# A nanobody against an EFTu/EF1A C-terminal domain protein

The target is a translation elongation factor EFTu/EF1A C-terminal domain-containing protein from Gammaproteobacteria.

Target sequence: MNNQREPDVEALVTYLSTEDGGRKSAMYEGFSPNHLVRDDYLTSGRHEFLDKDVVYPGDTVRVNVWFITPGVYPNTLWVGREISVQEAGHVIGTAGITKIYNKVLEKSS

Starting nanobody, numbered sequentially along its chain: EVQLVESGGGLVQAGESLRLSCAASGSLGRIAIAGWYRQPPGKQREGVAAIFFSGITNYAESVKGRFAISKANAKNTVYLQMNSLRPEDTAVYYCKVSTGWGNYWGQGTQVTVSS

The two are predicted to dock like this:
């Protein structure tokens, strides 16, 4: 488990409903979808759900995210940025960044 | 197969405005993300603006305050209002729409801004 280090970010994630093409099944701790952090760069990150033990398609949830390689895409995120959350080549949700803990990721102002 | 068709491009003078439209040829379902990209002559394609189903928008720094993205969900249409155009805005403009069912690209519309 990666909870020995701080998460990279906190985000408000809205998962698409199944009717809108999202997942057909619930999501549990350890769920690790892809995130489009740059126009052409998808990267995996583990989701920790802050307010629920089980998340369903259609839910909006506060989520901590640990990216697998945050040093590879520095200065890509800022508070208020919205990015897609993807699985198997299609969008399953959107994440609005609310806090950045790993400052490598934070776009300089 | 759904196709996106851009319209509204053309030749204009610096300081003028254009409004680009991007319409789907069929049903897309719910749009999660819509955006505009541009490819200037001899350069790589770059992101210009995006709108998420939440209503939140993102813009490239070079266009903030001049361009505005919007959508009309009932028409499955995405718009880019381009004000105070500059010669460096000259590019082929592409729309992109993402749904839970796939990603869709338009064929592009040329925007040329003369000084």

All structures and binding effects described here are computed, not measured.

## The CDR3 backbone and CDR1

The first candidate carries Gly100→Arg in the binder's CDR3, and predicted affinity decreases. Gly100 lies lightly against target Leu16, Asp20, Gly21, His90 and Val91, whereas the arginine variant cannot be placed reliably on the target. There may be too little room here for a long side chain.

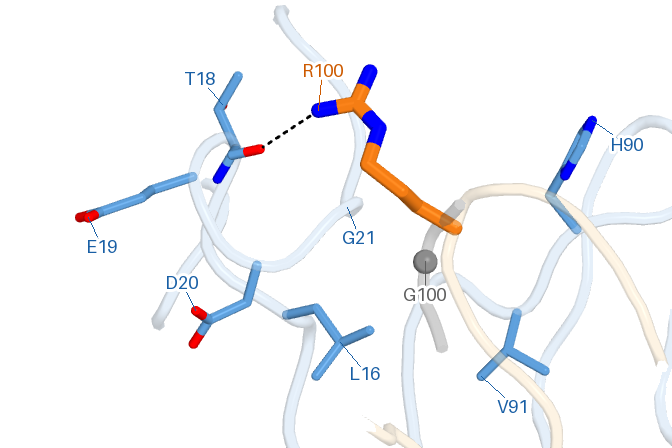
Gly100→Arg near target Leu16, Asp20, Gly21 and His90, with the old side chain gray, the new one orange and target residues blue. Here and below, any dashes link polar atoms that lie close in one sampled model; the description keeps to bonds found in a majority of the models.

Ile33→Phe, in CDR1, gives a predicted loss. Isoleucine rests against the target's strand residues Ser84 and Thr94. With phenylalanine no dependable binding mode emerges, perhaps because the ring is too bulky. The starting design remains the current lead.

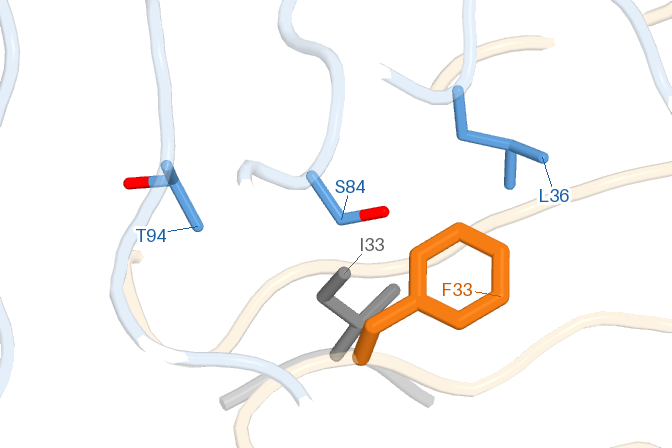
Ile33→Phe beside target Leu36, Ser84 and Thr94.

## The target's strands and the Glu19–Gly21 loop

Phe53→Met, in CDR2, is predicted to boost binding. Phenylalanine contacts target Thr14 and Thr94; methionine keeps both and also reaches Leu16 and Gly93. A flexible nonpolar chain probably follows this surface better than a rigid ring. The gain comes although binder Arg30 loses its salt bridge to target Asp20, and binder Gly47 its backbone hydrogen bond to target Asp39. Met53 is carried forward.

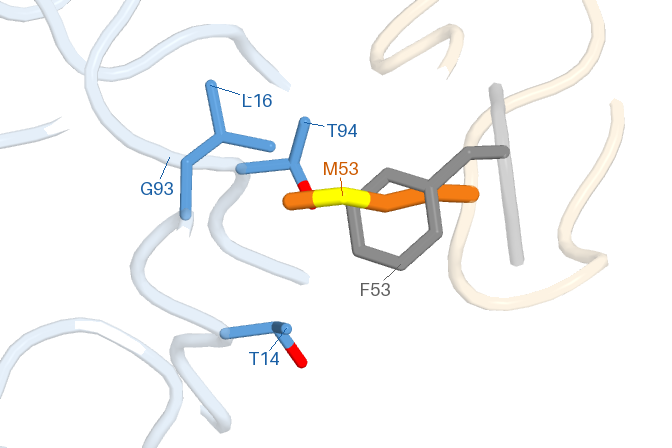
Phe53→Met among target Thr14, Leu16, Gly93 and Thr94.

With Trp101→Tyr in CDR3, predicted affinity is essentially unchanged. Either aromatic side chain lies against target Asp20 and Gly21, and tyrosine adds a hydrogen bond to the backbone of Glu19. That bond may only compensate for the smaller ring surface. The current lead keeps tryptophan.

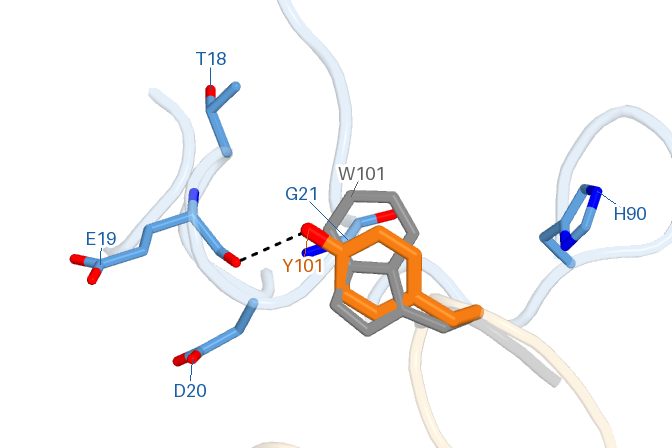
Trp101→Tyr beside target Glu19, Asp20, Gly21 and His90.

Ile33→Arg in CDR1 brings a large predicted loss. Isoleucine touches target Ser84 in the current lead, but the arginine variant has no trustworthy modelled complex. Its length and the cost of partly burying a charge are both plausible causes.

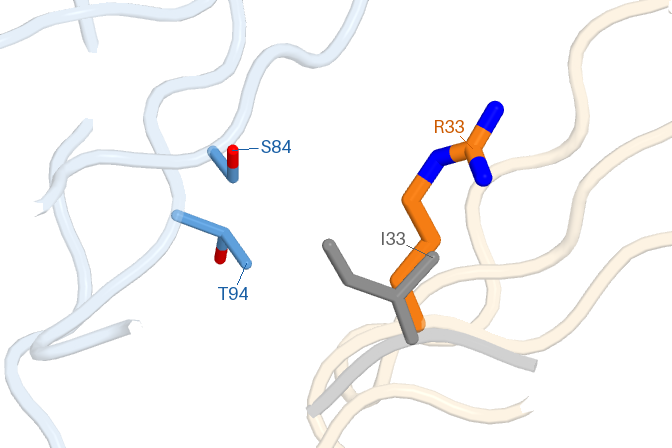
Ile33→Arg near target Ser84 and Thr94.

The next candidate pairs Ile56→Val in CDR2 with Trp101→Tyr, and predicted affinity is higher. Valine leans on target Glu82 as isoleucine does, while tyrosine again covers Asp20 and Gly21 and bonds to the Glu19 backbone. Since tyrosine alone is neutral, the gain appears to require valine, either by itself or in combination, though its unchanged contact does not show why. Both substitutions enter the current lead.

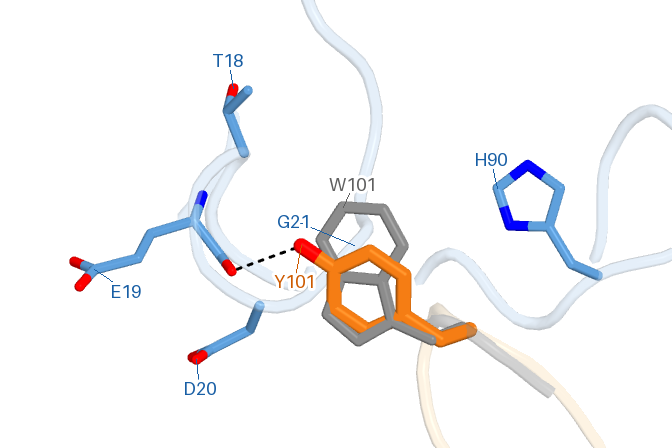
Trp101→Tyr, from the paired substitution, with target Glu19, Asp20 and Gly21.

Tyr101→Ser is predicted to diminish binding sharply. Serine gives up the ring's packing and the hydrogen bond to target Glu19, and only grazes His90. The backbone of neighbouring binder Gly100 also loses a hydrogen bond that it makes to target His90 in the current lead. A hydroxyl on so short a side chain apparently cannot stand in for tyrosine.

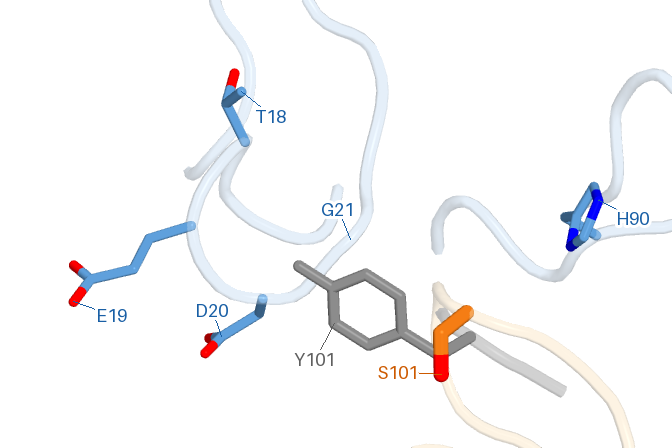
Tyr101→Ser near target Glu19, Asp20, Gly21 and His90.

When Ile33→Val is combined with Tyr101→Asp, predicted affinity is much lower. Valine lacks isoleucine's contact with target Ser84, and aspartate trades tyrosine's hold on the loop for glancing contact with Gly21 and His90. Its charge may also be unwelcome near target Glu19 and Asp20. Binder Gly47 regains its backbone bond to target Asp39, which does not rescue the pair. This candidate cannot apportion the loss between the substitutions.

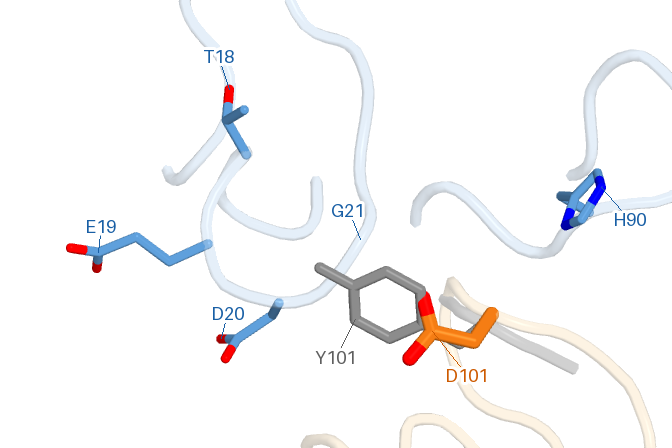
Tyr101→Asp beside target Glu19, Asp20, Gly21 and His90.

## Binder Phe52 and the CDR3 backbone

Phe52→Trp in CDR2, together with Thr99→Leu in CDR3, produces a large predicted loss. Phe52 sits against target Glu82, Ile83 and Thr94, while Thr99 merely brushes Val91. After the substitutions the binder's position is uncertain. Both add bulk, so either could crowd the interface.

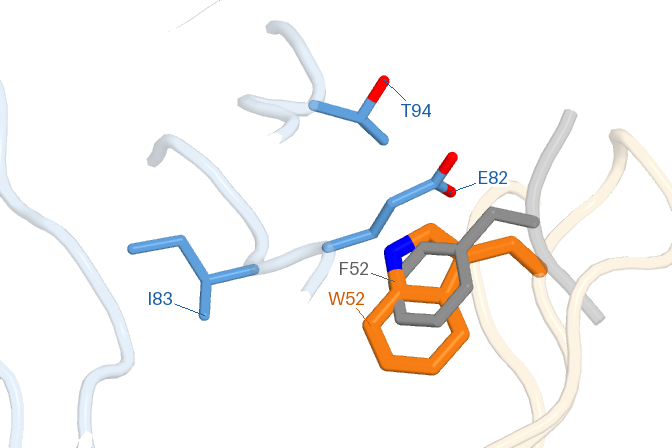
Phe52→Trp among target Glu82, Ile83 and Thr94.

With Ile33→Tyr in CDR1 and Gly100→Ile in CDR3, predicted affinity decreases steeply. In the current lead, Ile33 meets target Ser84 and the Gly100 backbone bonds to His90; the variant yields no reliable arrangement to compare. The result agrees with the earlier losses from larger side chains at each position, without separating their effects.

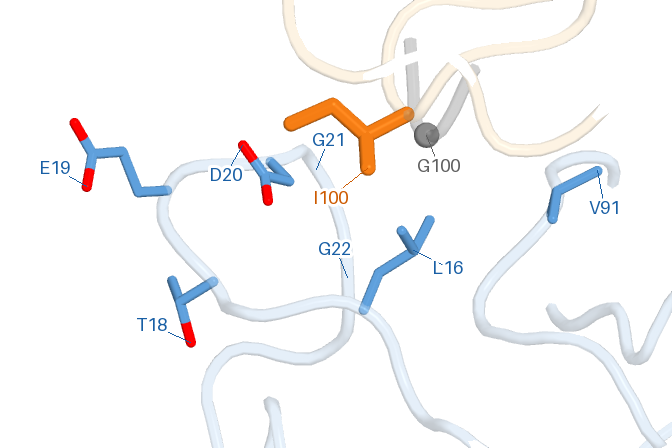
Gly100→Ile, overlaid on the current lead's pose, near target Leu16, Asp20, Gly21 and Val91.

Phe52→His, on its own, is predicted to diminish binding greatly. Phenylalanine's packing across target Glu82, Ile83 and Thr94 gives way to an ill-defined complex. Histidine is also aromatic but is smaller and more polar, which suggests that this patch of strand needs a nonpolar ring face.

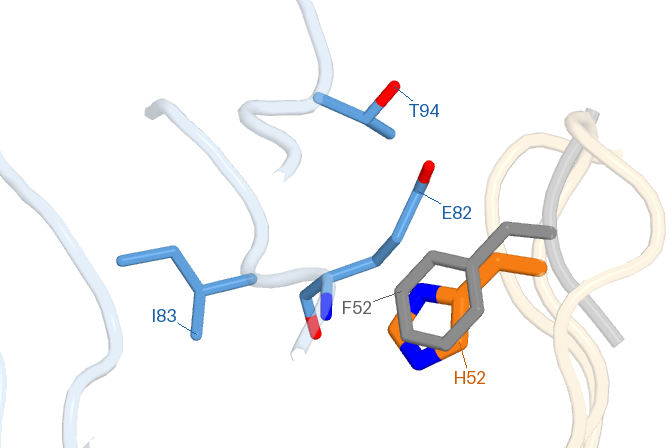
Phe52→His beside target Glu82, Ile83 and Thr94.

For the CDR2 pair Phe52→Arg and Met53→Leu, predicted affinity is far lower. The original residues together cover target Glu82, Ile83, Thr14, Leu16, Gly93 and Thr94, and the variant cannot be positioned with confidence. Arginine brings charge to a packing site and leucine branches where methionine is slender, so either may contribute. The current lead retains Phe52 and Met53.

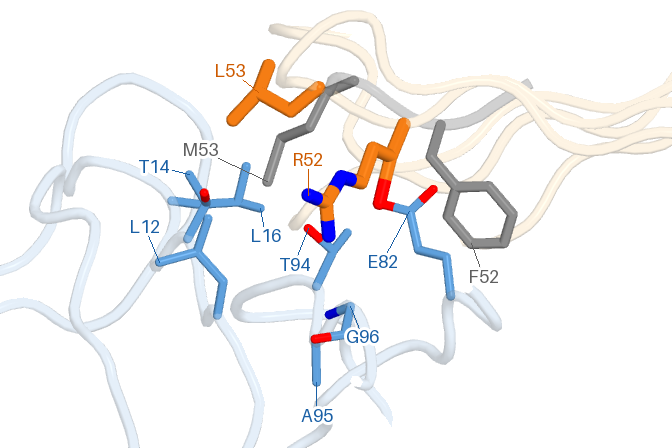
Phe52→Arg and Met53→Leu near target Thr14, Leu16, Glu82 and Thr94.

## The end of CDR2

Asn58→Glu yields a predicted gain. Asparagine, which bonds to the backbone of target Glu82 in the starting design, only skims that residue in the current lead. Glutamate instead lies against target Trp78 and forms a salt bridge with Arg81. Its extra reach and complementary charge probably explain the improvement, and Glu58 is carried forward.

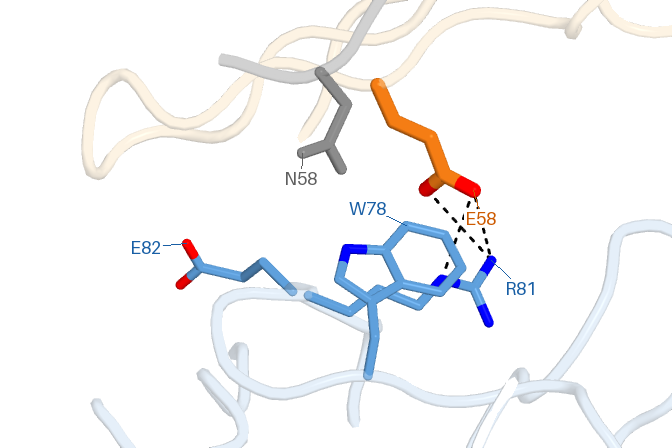
Asn58→Glu with target Trp78, Arg81 and Glu82.

## Side chains facing target Gly21 and Ser84

Tyr101→Gly in CDR3 leads to a large predicted loss. Without the side chain, the hydrogen bond to target Glu19 disappears and only faint contact with Asp20, Gly21 and His90 remains. Glycine may also make CDR3 more mobile and costlier to order.

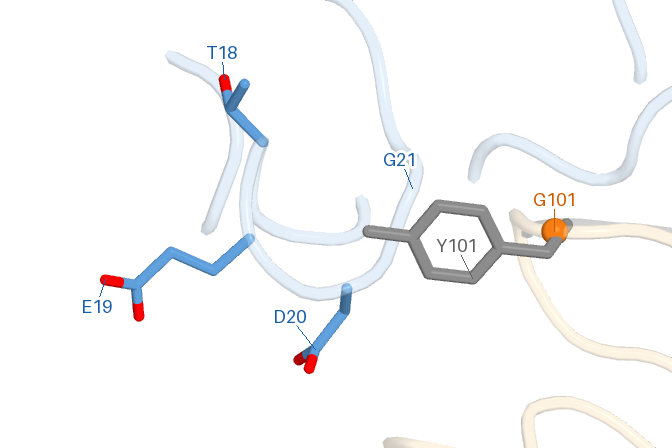
Tyr101→Gly beside target Thr18, Glu19, Asp20 and Gly21.

After Tyr101→Val, predicted affinity decreases markedly. Valine loses tyrosine's contacts with the target loop and scarcely reaches His90, while binder Phe52 parts from target Thr94. Hydrophobicity alone seems insufficient: a broad, flat ring is probably better suited to the backbone exposed at target Gly21.

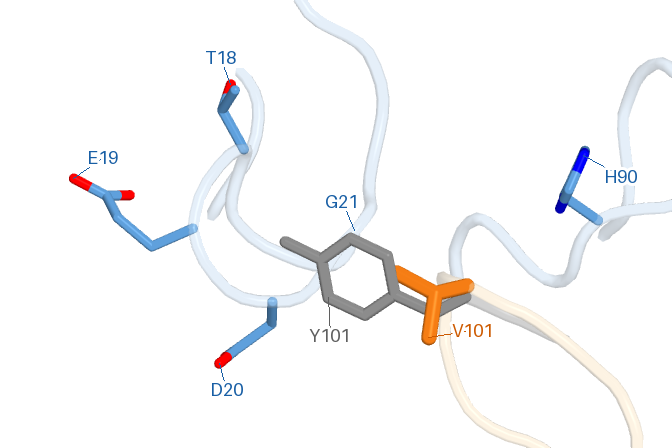
Tyr101→Val near target Glu19, Asp20, Gly21 and His90.

Ile33→Ala in CDR1 is predicted to diminish binding. Alanine loses the contact with target Ser84 and finds no lasting replacement, and binder Phe52 no longer rests on target Ile83 or Thr94. Residue 33 may therefore help support that ring. The current lead is unchanged.

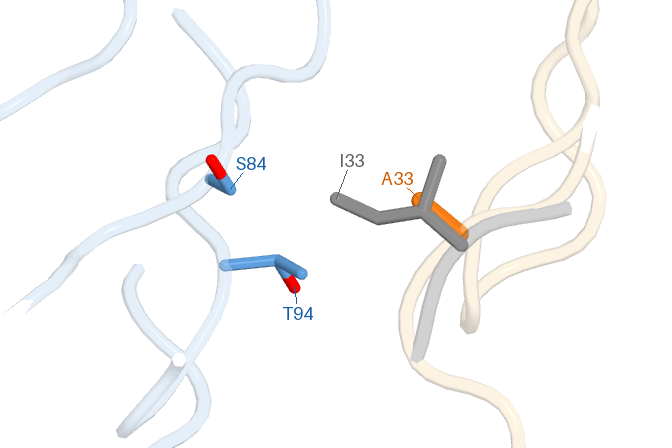
Ile33→Ala beside target Ser84 and Thr94.

With Ile33→Val in CDR1 and Asn103→Asp in CDR3, predicted affinity increases. Valine gives up the contact with target Ser84, and neither asparagine nor aspartate at binder position 103 engages the target consistently. The contacts thus leave the gain unexplained, and neither substitution can be credited alone. Both are kept. That valine is tolerated here suggests Asp101 is the main liability in the earlier pair containing Val33.

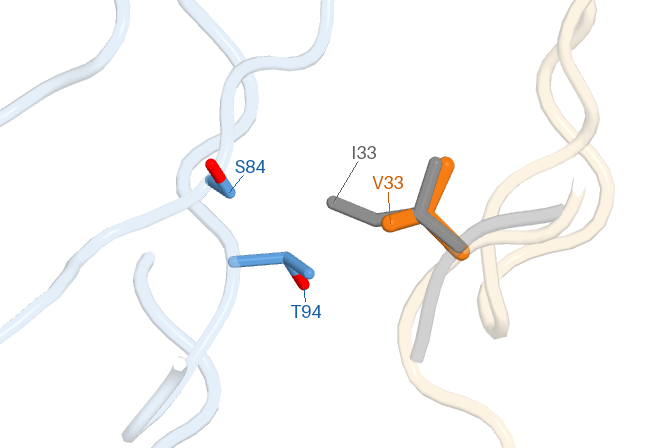
Ile33→Val near target Ser84 and Thr94.

## The whole interface

This last candidate is the best overall, combining Ile33→Val, Phe53→Met, Ile56→Val, Asn58→Glu, Trp101→Tyr and Asn103→Asp. Its predicted affinity is much higher than that of the starting nanobody, and its interface is modelled with confidence.

Final sequence: EVQLVESGGGLVQAGESLRLSCAASGSLGRIAVAGWYRQPPGKQREGVAAIFMSGVTEYAESVKGRFAISKANAKNTVYLQMNSLRPEDTAVYYCKVSTGYGDYWGQGTQVTVSS

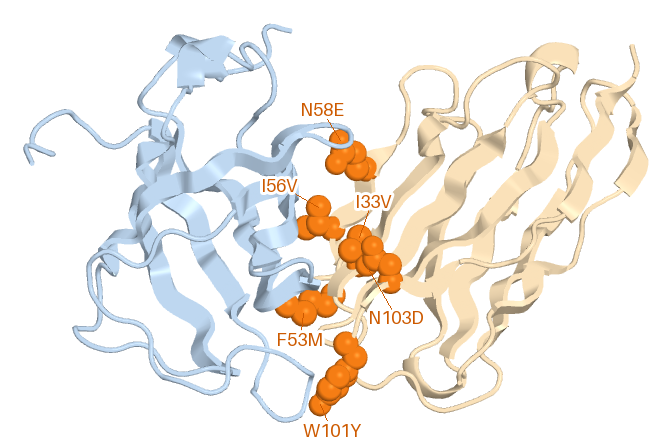
The final complex, with the target pale blue, the binder pale orange and the side chains that differ from the start as orange spheres.

The predictions favor a binder that covers the target's strands with CDR2 and holds its Glu19–Gly21 loop with CDR3. In CDR2, they favor phenylalanine at 52 against target Glu82 and Ile83, and flexible methionine at 53 across Thr14, Leu16 and Thr94. Binder Ser54 hydrogen-bonds to target Glu82, with compact Val56 resting alongside. At position 58, glutamate is preferred to asparagine and pairs with target Arg81 beside Trp78.

In CDR3, the preference is for glycine at 100, whose backbone bonds to target Asp20 and His90, and a large aromatic residue at 101, where tyrosine and tryptophan perform similarly. In CDR1, Arg30 leans on target Asp20, and position 33 suits a medium, branched aliphatic side chain such as isoleucine or valine. Binder Lys64 lies near the like charge of target Lys107, a possible liability that no candidate tests.

The predictions disfavor small or acidic replacements for the ring at 101, bulk at 100, and aromatic, positively charged or very small residues at 33. Every candidate that replaces Phe52 also shows a large predicted loss, although only histidine is tested there alone.